# Minibinder variants against a Corynebacterium Pleckstrin homology domain-containing protein

The target was a bacterial Pleckstrin homology domain-containing protein from Corynebacterium.

Target sequence: MAELSITDDRVTVTLTWWEKLASGRSHFALPLRTITAVEPVDSVVAAVAYERTKGRRVQATRIPGMTTTGVYAHDAEQTTTFLVCHREGPGIILDLMGATVDRIIVSTPKAQTYARALRKRLM

Starting binder sequence: GKSSAKLSAKEFAKEIIKIAKDHGLKDTEILKLILAFKDENSGFALVLRKAAASKDPLKYLYDFINN

Predicted starting complex, target first:
């Protein structure tokens, strides 16, 4: 599963082999200062309901029951989201400003741990 | 163009199946991956085009997924 590497100045989403293939990227990195909000969630499937069904794939793979991974567009809101979302489970949402996407949503059992680490550094 | 560099379809399928099995994917999940990867907007289609443009497509693929 994907991992977050959190340093004093950046966050890197490190991808597994098939997440790299599904998204077309080896990782996704962003400056810590671009993060405007951090939200752990219990249900990543609920959080990405739009992208799983109606979201337009910019560079992404959608396989029902398995993965919604890559960059998706919400044309009405004119926003883009980088997703690494698989089966139902916990995840973390990062709202962004000044980055190449507007939001990142990642499936992870470590969602609460990452949220605490990010909030501590964003203070 | 696609005709200037190519992976053998057989070699490509073998490598994806091997990697997927090594990571615990079931046969039905592997089939779903292969079907999804035909989409030109898929992440995999991008990686395949980059690999096909390289000097060693299989090495490119393995380096990409391992880094």
């Amino acid at each position: 599963m994907a991992e977050l590497s959190i340093t004093d100045d950046r966050v890197t989403v490190t991808l597994t082999w098939w997440e790299k293939l599904a998204s077309g990227r080896s990782h996704f990195a962003l400056p810590l200062r671009t993060i405007t909000a951090v939200e752990p969630v219990d249900s990543v499937v609920a959080a990405v309901a739009y992208e799983r069904t109606k979201g337009r794939r910019v560079q992404a793979t959608r396989i029902p029951g398995m993965t919604t991974t890559g960059v998706y567009a919400h044309d009405a809101e004119q926003t883009t989201t980088f997703l690494v979302c698989h089966r139902e489970g916990p995840g973390i949402i990062l709202d962004l400003m000044g980055a190449t996407v507007d939001r990142i949503i990642v499936s992870t059992p470590k969602a609460q741990t990452y949220a605490r680490a990010l909030r501590k550094r964003l203070m | 163009g696609k005709s200037s560099a190519k992976l053998s379809a057989k070699e490509f399928a073998k490598e994806i199946i091997k990697i997927a099995k090594d990571h615990g994917l079931k046969d039905t999940e592997i089939l779903k991956l292969i079907l999804a990867f035909k989409d030109e907007n898929s992440g995999f289609a991008l990686v395949l085009r980059k690999a096909a443009a390289s000097k060693d497509p299989l090495k490119y693929l393995y380096d990409f997924i391992n880094n």

All structures and binding effects described here were predicted by computation, and none was measured experimentally.

## The binder's central loop and helix 3

The first design carried lysine in place of Ala9, in helix 1, and lysine in place of Asn41, in the central loop leading into helix 3. The pair was predicted to stabilize the complex, and both mutations were carried forward. Position 9 had no persistent target contact with either residue. Lys41 preserved the backbone hydrogen bonds to target Gln59 and Ala60 and also lay against target Arg57. Its long methylene chain may have supplied useful packing, although the effects of the two mutations were not separated.

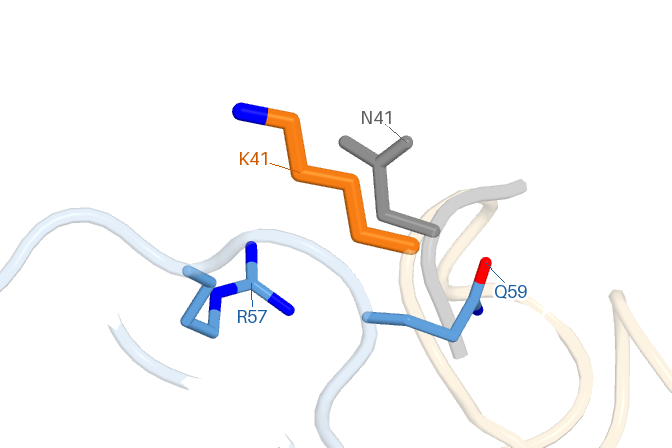
Lysine in place of Asn41 near target Arg57 and Gln59, with the old side chain in gray, the new one in orange and target residues in blue. The close-ups each come from a single predicted structure, whose polar contacts are dashed; a bond that most other predictions lack is treated as absent in the text.

With tryptophan in place of Val47, in helix 3, the modelled interface deteriorated sharply relative to the best design so far. Valine had rested against target Leu21 and Gly24, whereas the variant could not be placed reliably on the target. The indole was probably too large for that space.

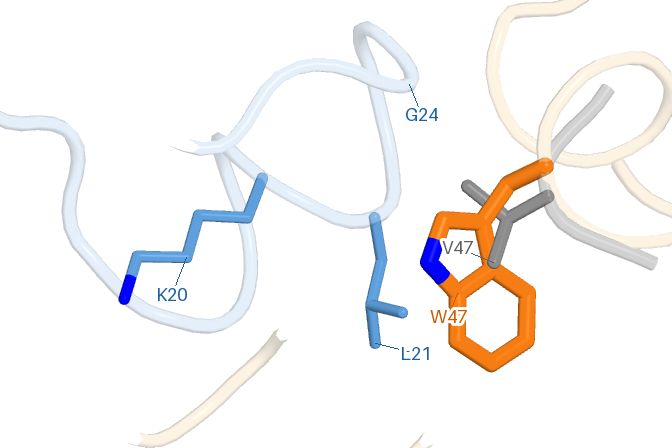
Tryptophan in place of Val47, with target Lys20, Leu21 and Gly24.

Phenylalanine in place of Val47 left predicted stability essentially unchanged, and valine was retained. The ring touched target Leu21 but not Gly24. Elsewhere, binder Glu40 and Arg49 gained hydrogen bonds to target Gln59, while binder Lys41 lost its packing with target Arg57. These changes may have offset one another, with the site accommodating a phenyl ring more readily than an indole.

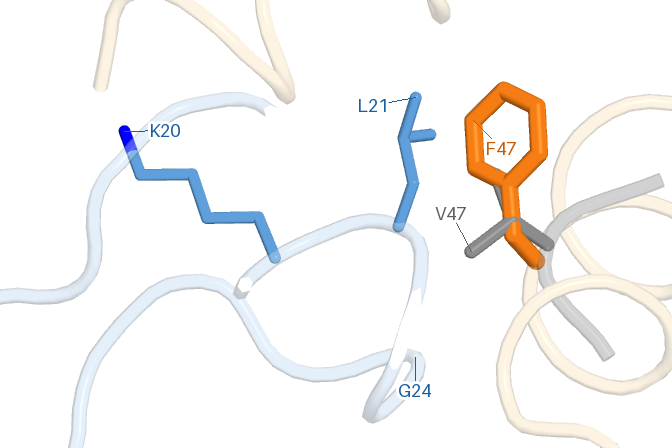
Phenylalanine in place of Val47, with target Lys20, Leu21 and Gly24.

The next design combined leucine in place of Ile16, in helix 1, with asparagine in place of Lys41, and was predicted to destabilize the complex. Ile16 had contacted target Leu21, and Lys41 target Arg57, but no dependable binding arrangement emerged for the variant. Either the altered branching at position 16 or the shorter side chain at position 41 could have been responsible.

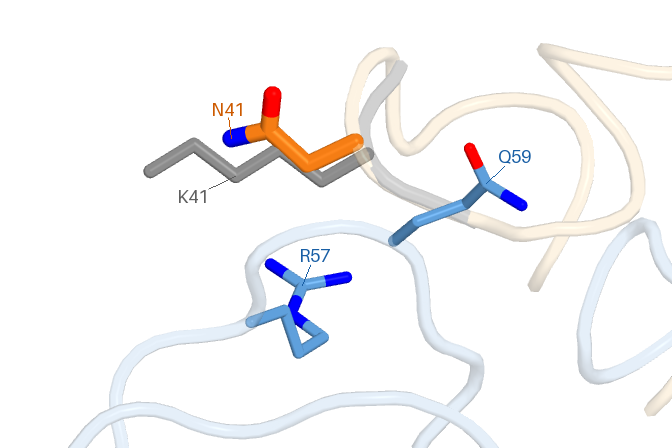
Asparagine in place of Lys41, with target Arg57 and Gln59.

Proline in place of Lys41 was predicted to destabilize the complex severely, and left the binder's placement uncertain. Proline has no amide hydrogen and restricts the backbone, so it may have disrupted the hydrogen bonding to target Gln59 and Ala60 as well as removing the side chain that reached target Arg57.

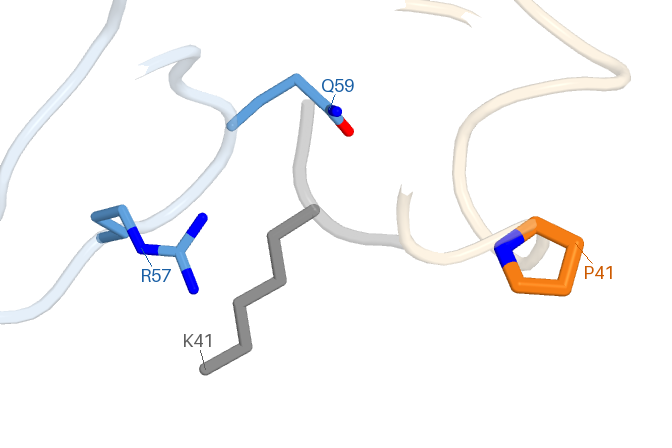
Proline in place of Lys41, superimposed on the earlier design's pose, with target Arg57 and Gln59.

Tyrosine in place of Lys50, in helix 3, caused a large deterioration of the modelled interface. The lysine had only grazed target Gly24, yet the variant had no well-defined binding mode. So marginal a contact did not explain the loss, though a rigid ring may have fitted poorly where a flexible chain could bend away.

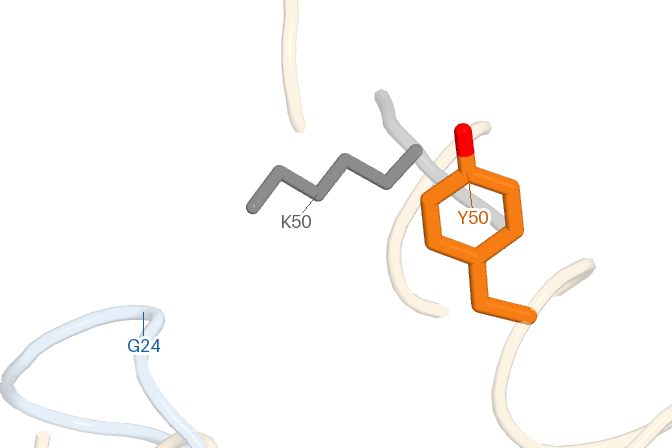
Tyrosine in place of Lys50, superimposed on the earlier design's pose, with target Gly24.

Methionine in place of Gly43, at the start of helix 3, was predicted to be strongly destabilizing. The glycine backbone had formed hydrogen bonds with target Ala22 and Thr61, and no reliable complex was obtained without it. Such a close approach of the main chain probably left no room for a long side chain.

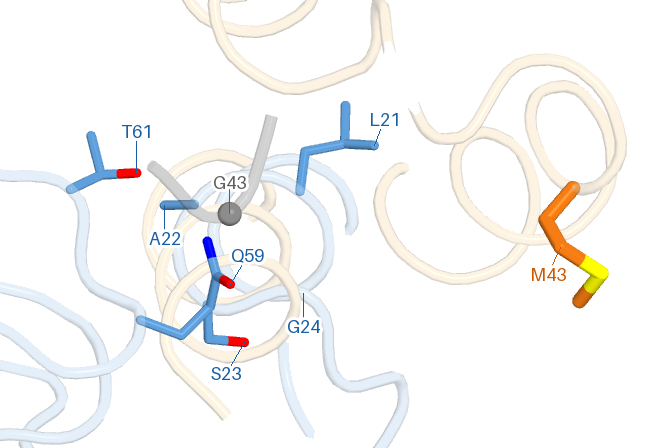
Methionine in place of Gly43, superimposed on the earlier design's pose, with target Leu21 to Gly24, Gln59 and Thr61.

With alanine in place of Lys41, the modelled interface deteriorated greatly, and the binder could not be positioned with confidence. Unlike proline, alanine can make ordinary backbone hydrogen bonds. This single mutation therefore suggested that the side chain itself mattered, perhaps by steadying the loop against target Arg57.

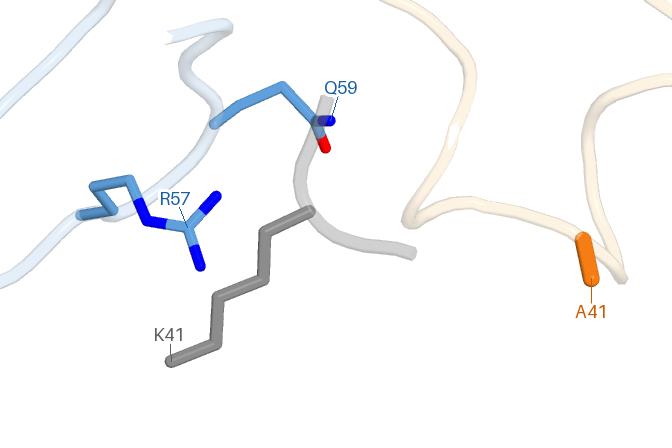
Alanine in place of Lys41, superimposed on the earlier design's pose, with target Arg57 and Gln59.

## The surface around target Trp17

Phenylalanine in place of Leu25, in the loop after helix 1, was predicted to stabilize the complex, and this became the best design so far. Leucine had touched only target Trp17, whereas phenylalanine also reached target Trp18 and Met66. The broader ring apparently covered more of this hydrophobic patch, whose indole and thioether groups are good partners for an aromatic side chain.

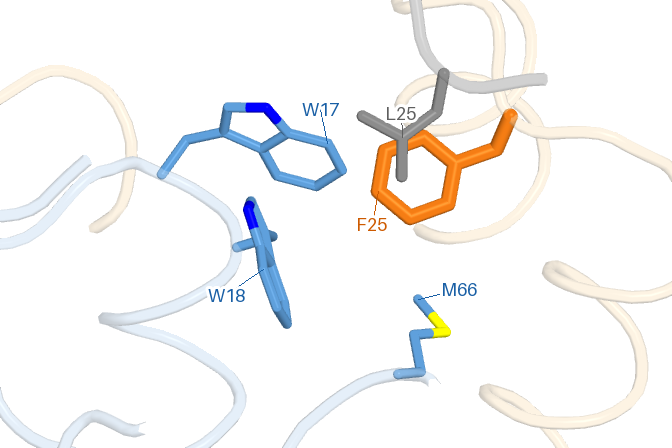
Phenylalanine in place of Leu25, with target Trp17, Trp18 and Met66.

When asparagine in place of Lys41 was paired with leucine in place of Ile65, in helix 4, the modelled interface deteriorated. Leu65 maintained the contacts with target Trp17 and Leu21 and the backbone hydrogen bond to target Lys20. Asn41 kept its bond to target Ala60 but lost the interactions with target Arg57 and Gln59. The visible losses thus lay in the central loop, although a cost at position 65 could not be excluded.

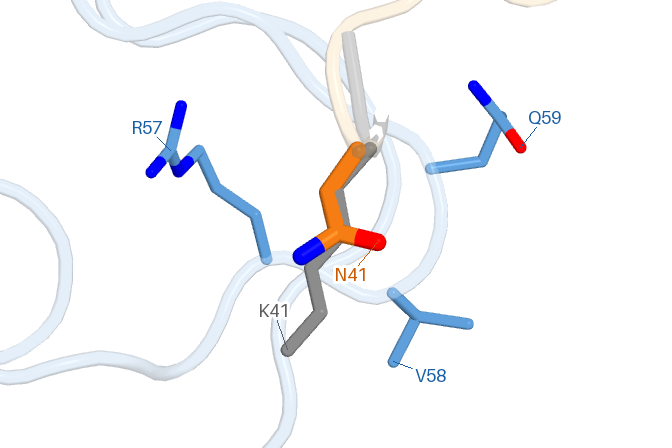
Asparagine in place of Lys41, with target Arg57, Val58 and Gln59.

Tyrosine in place of His23, in helix 1, was predicted to destabilize the complex substantially. Both residues lay against target Trp17, but with tyrosine present, binder Phe25 lost its own contact with that tryptophan. The neighbouring binder rings may have competed for the same surface in this design.

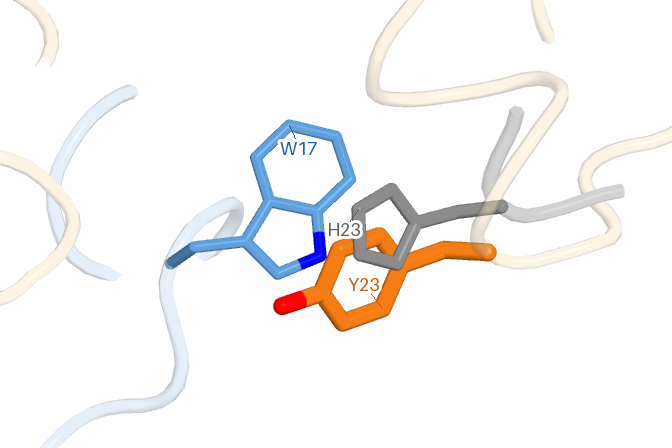
Tyrosine in place of His23, with target Trp17.

Leucine in place of His23 led to a steep deterioration of the modelled interface. Contact with target Trp17 persisted, while changes appeared farther away. Binder Leu33 parted from target Met66, binder Lys32 gained a hydrogen bond to the backbone of target Pro64, and binder Ser42 met target Thr61. This suggested a shift in how the binder sat, but did not clearly account for so large a penalty.

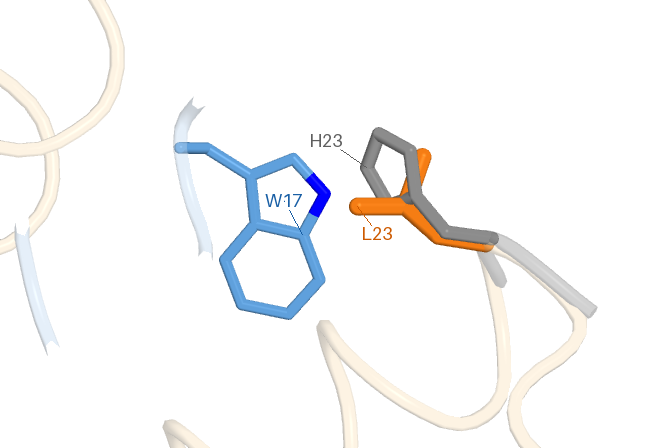
Leucine in place of His23, with target Trp17.

## Binder helix 1 and the central loop

With leucine in place of Phe12, in helix 1, the modelled interface improved, and the mutation was kept. Neither residue made lasting contact with the target. Binder Ser42 gained packing against target Thr61, and binder Leu46 lost contact with target Gly24. The same Ser42 contact had appeared in the unfavorable Leu23 design, so it was not a sufficient explanation. An indirect effect through the binder's internal packing was plausible.

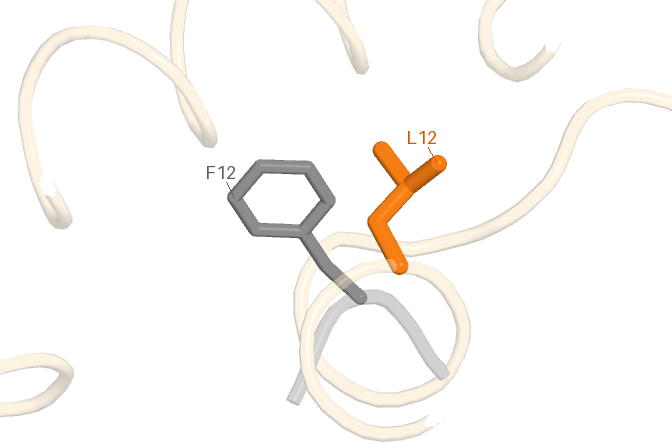
Leucine in place of Phe12, with no target residue near enough to be drawn.

Tyrosine in place of Ser42, in the central loop, was predicted to destabilize the complex greatly. Serine had fitted against target Thr61 while its backbone bonded to target Gln59, and the variant yielded no trustworthy bound arrangement. A bulky ring probably prevented the loop from lying close to this target strand.

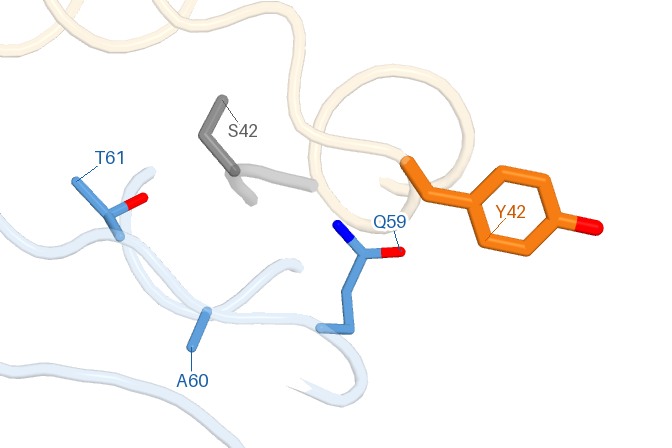
Tyrosine in place of Ser42, superimposed on the earlier design's pose, with target Gln59, Ala60 and Thr61.

Tyrosine in place of His23, now in the design containing Leu12, was predicted to stabilize the complex and was carried forward. Tyr23 contacted target Trp17, binder Ala20 gained a contact with the same residue, and this time binder Phe25 stayed against it. The two Tyr23 designs differed only at position 12, so the smaller residue there may have let helix 1 settle in a way that accommodated both rings.

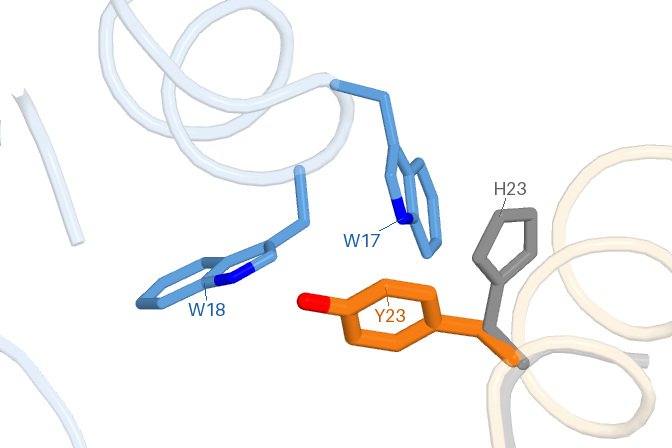
Tyrosine in place of His23, with target Trp17 and Trp18.

## The surface around target Leu21

Valine in place of Ile65, in helix 4, made the modelled interface deteriorate sharply compared with the best design so far. Valine retained the backbone hydrogen bond to target Lys20 and the contact with target Leu21, and even added one with target Trp17. The contacts did not explain the result, although the shorter side chain may have packed less snugly.

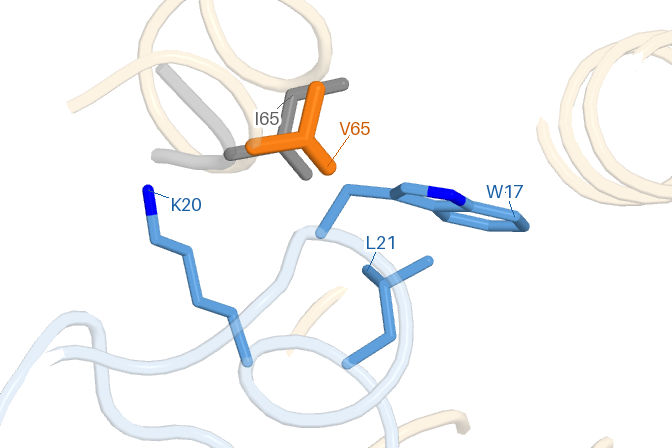
Valine in place of Ile65, with target Trp17, Lys20 and Leu21.

For valine in place of Phe44, in helix 3, a large destabilization was predicted. The backbone hydrogen bond and packing with target Leu21 survived, but the contacts with target Ala22 and Thr61 disappeared. Binder Val44 and Leu33 both picked up target Trp18, which apparently could not make up for a ring that bridged the target's helix and strand.

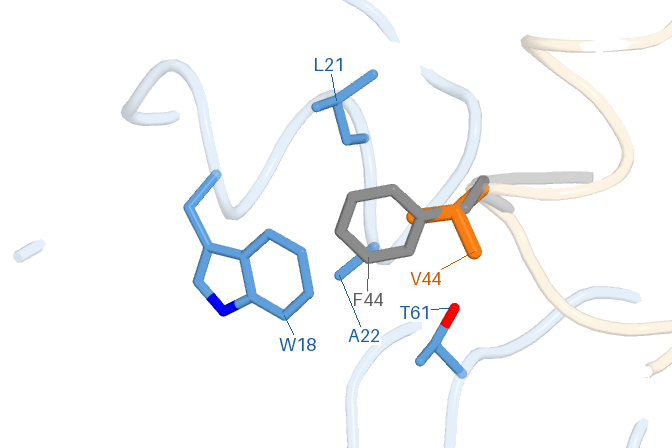
Valine in place of Phe44, with target Trp18, Leu21, Ala22 and Thr61.

## The interface as a whole

The best design overall carried lysine in place of Ala9, leucine in place of Phe12, tyrosine in place of His23, phenylalanine in place of Leu25 and lysine in place of Asn41. Its interface was modelled with confidence and was greatly improved over that of the starting binder.

Final binder sequence: GKSSAKLSKKELAKEIIKIAKDYGFKDTEILKLILAFKDEKSGFALVLRKAAASKDPLKYLYDFINN

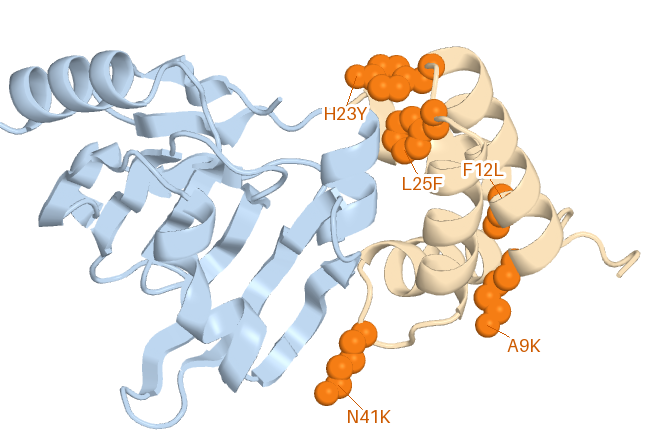
The whole final complex, with the target in pale blue, the binder in pale orange and the side chains that differ from the start as orange spheres.

The predictions favored a binder that covered the target's exposed hydrophobic helix. Binder Ile19, Ala20, Tyr23 and Phe25 gathered around target Trp17, with the aromatic ring at position 25 extending to target Trp18 and Met66. Tyrosine at position 23 was favored only alongside Leu12. Binder Ile16, Phe44, Val47, Phe64 and Ile65 surrounded target Leu21. There, phenylalanine at position 44 and isoleucine at position 65 were each preferred to valine, and position 47 accepted valine or phenylalanine.

Along the target strand, the predictions favored a closely fitting backbone, hydrogen-bonded through binder positions 41 to 43. This went with lysine at position 41, a small serine at 42 and glycine at 43, while binder Asp39 formed a salt bridge with target Arg57. The models argued against proline or alanine at position 41, bulky residues at 42 or 43, tryptophan at 47, tyrosine at 50 and, at least alongside Phe12, leucine at 23.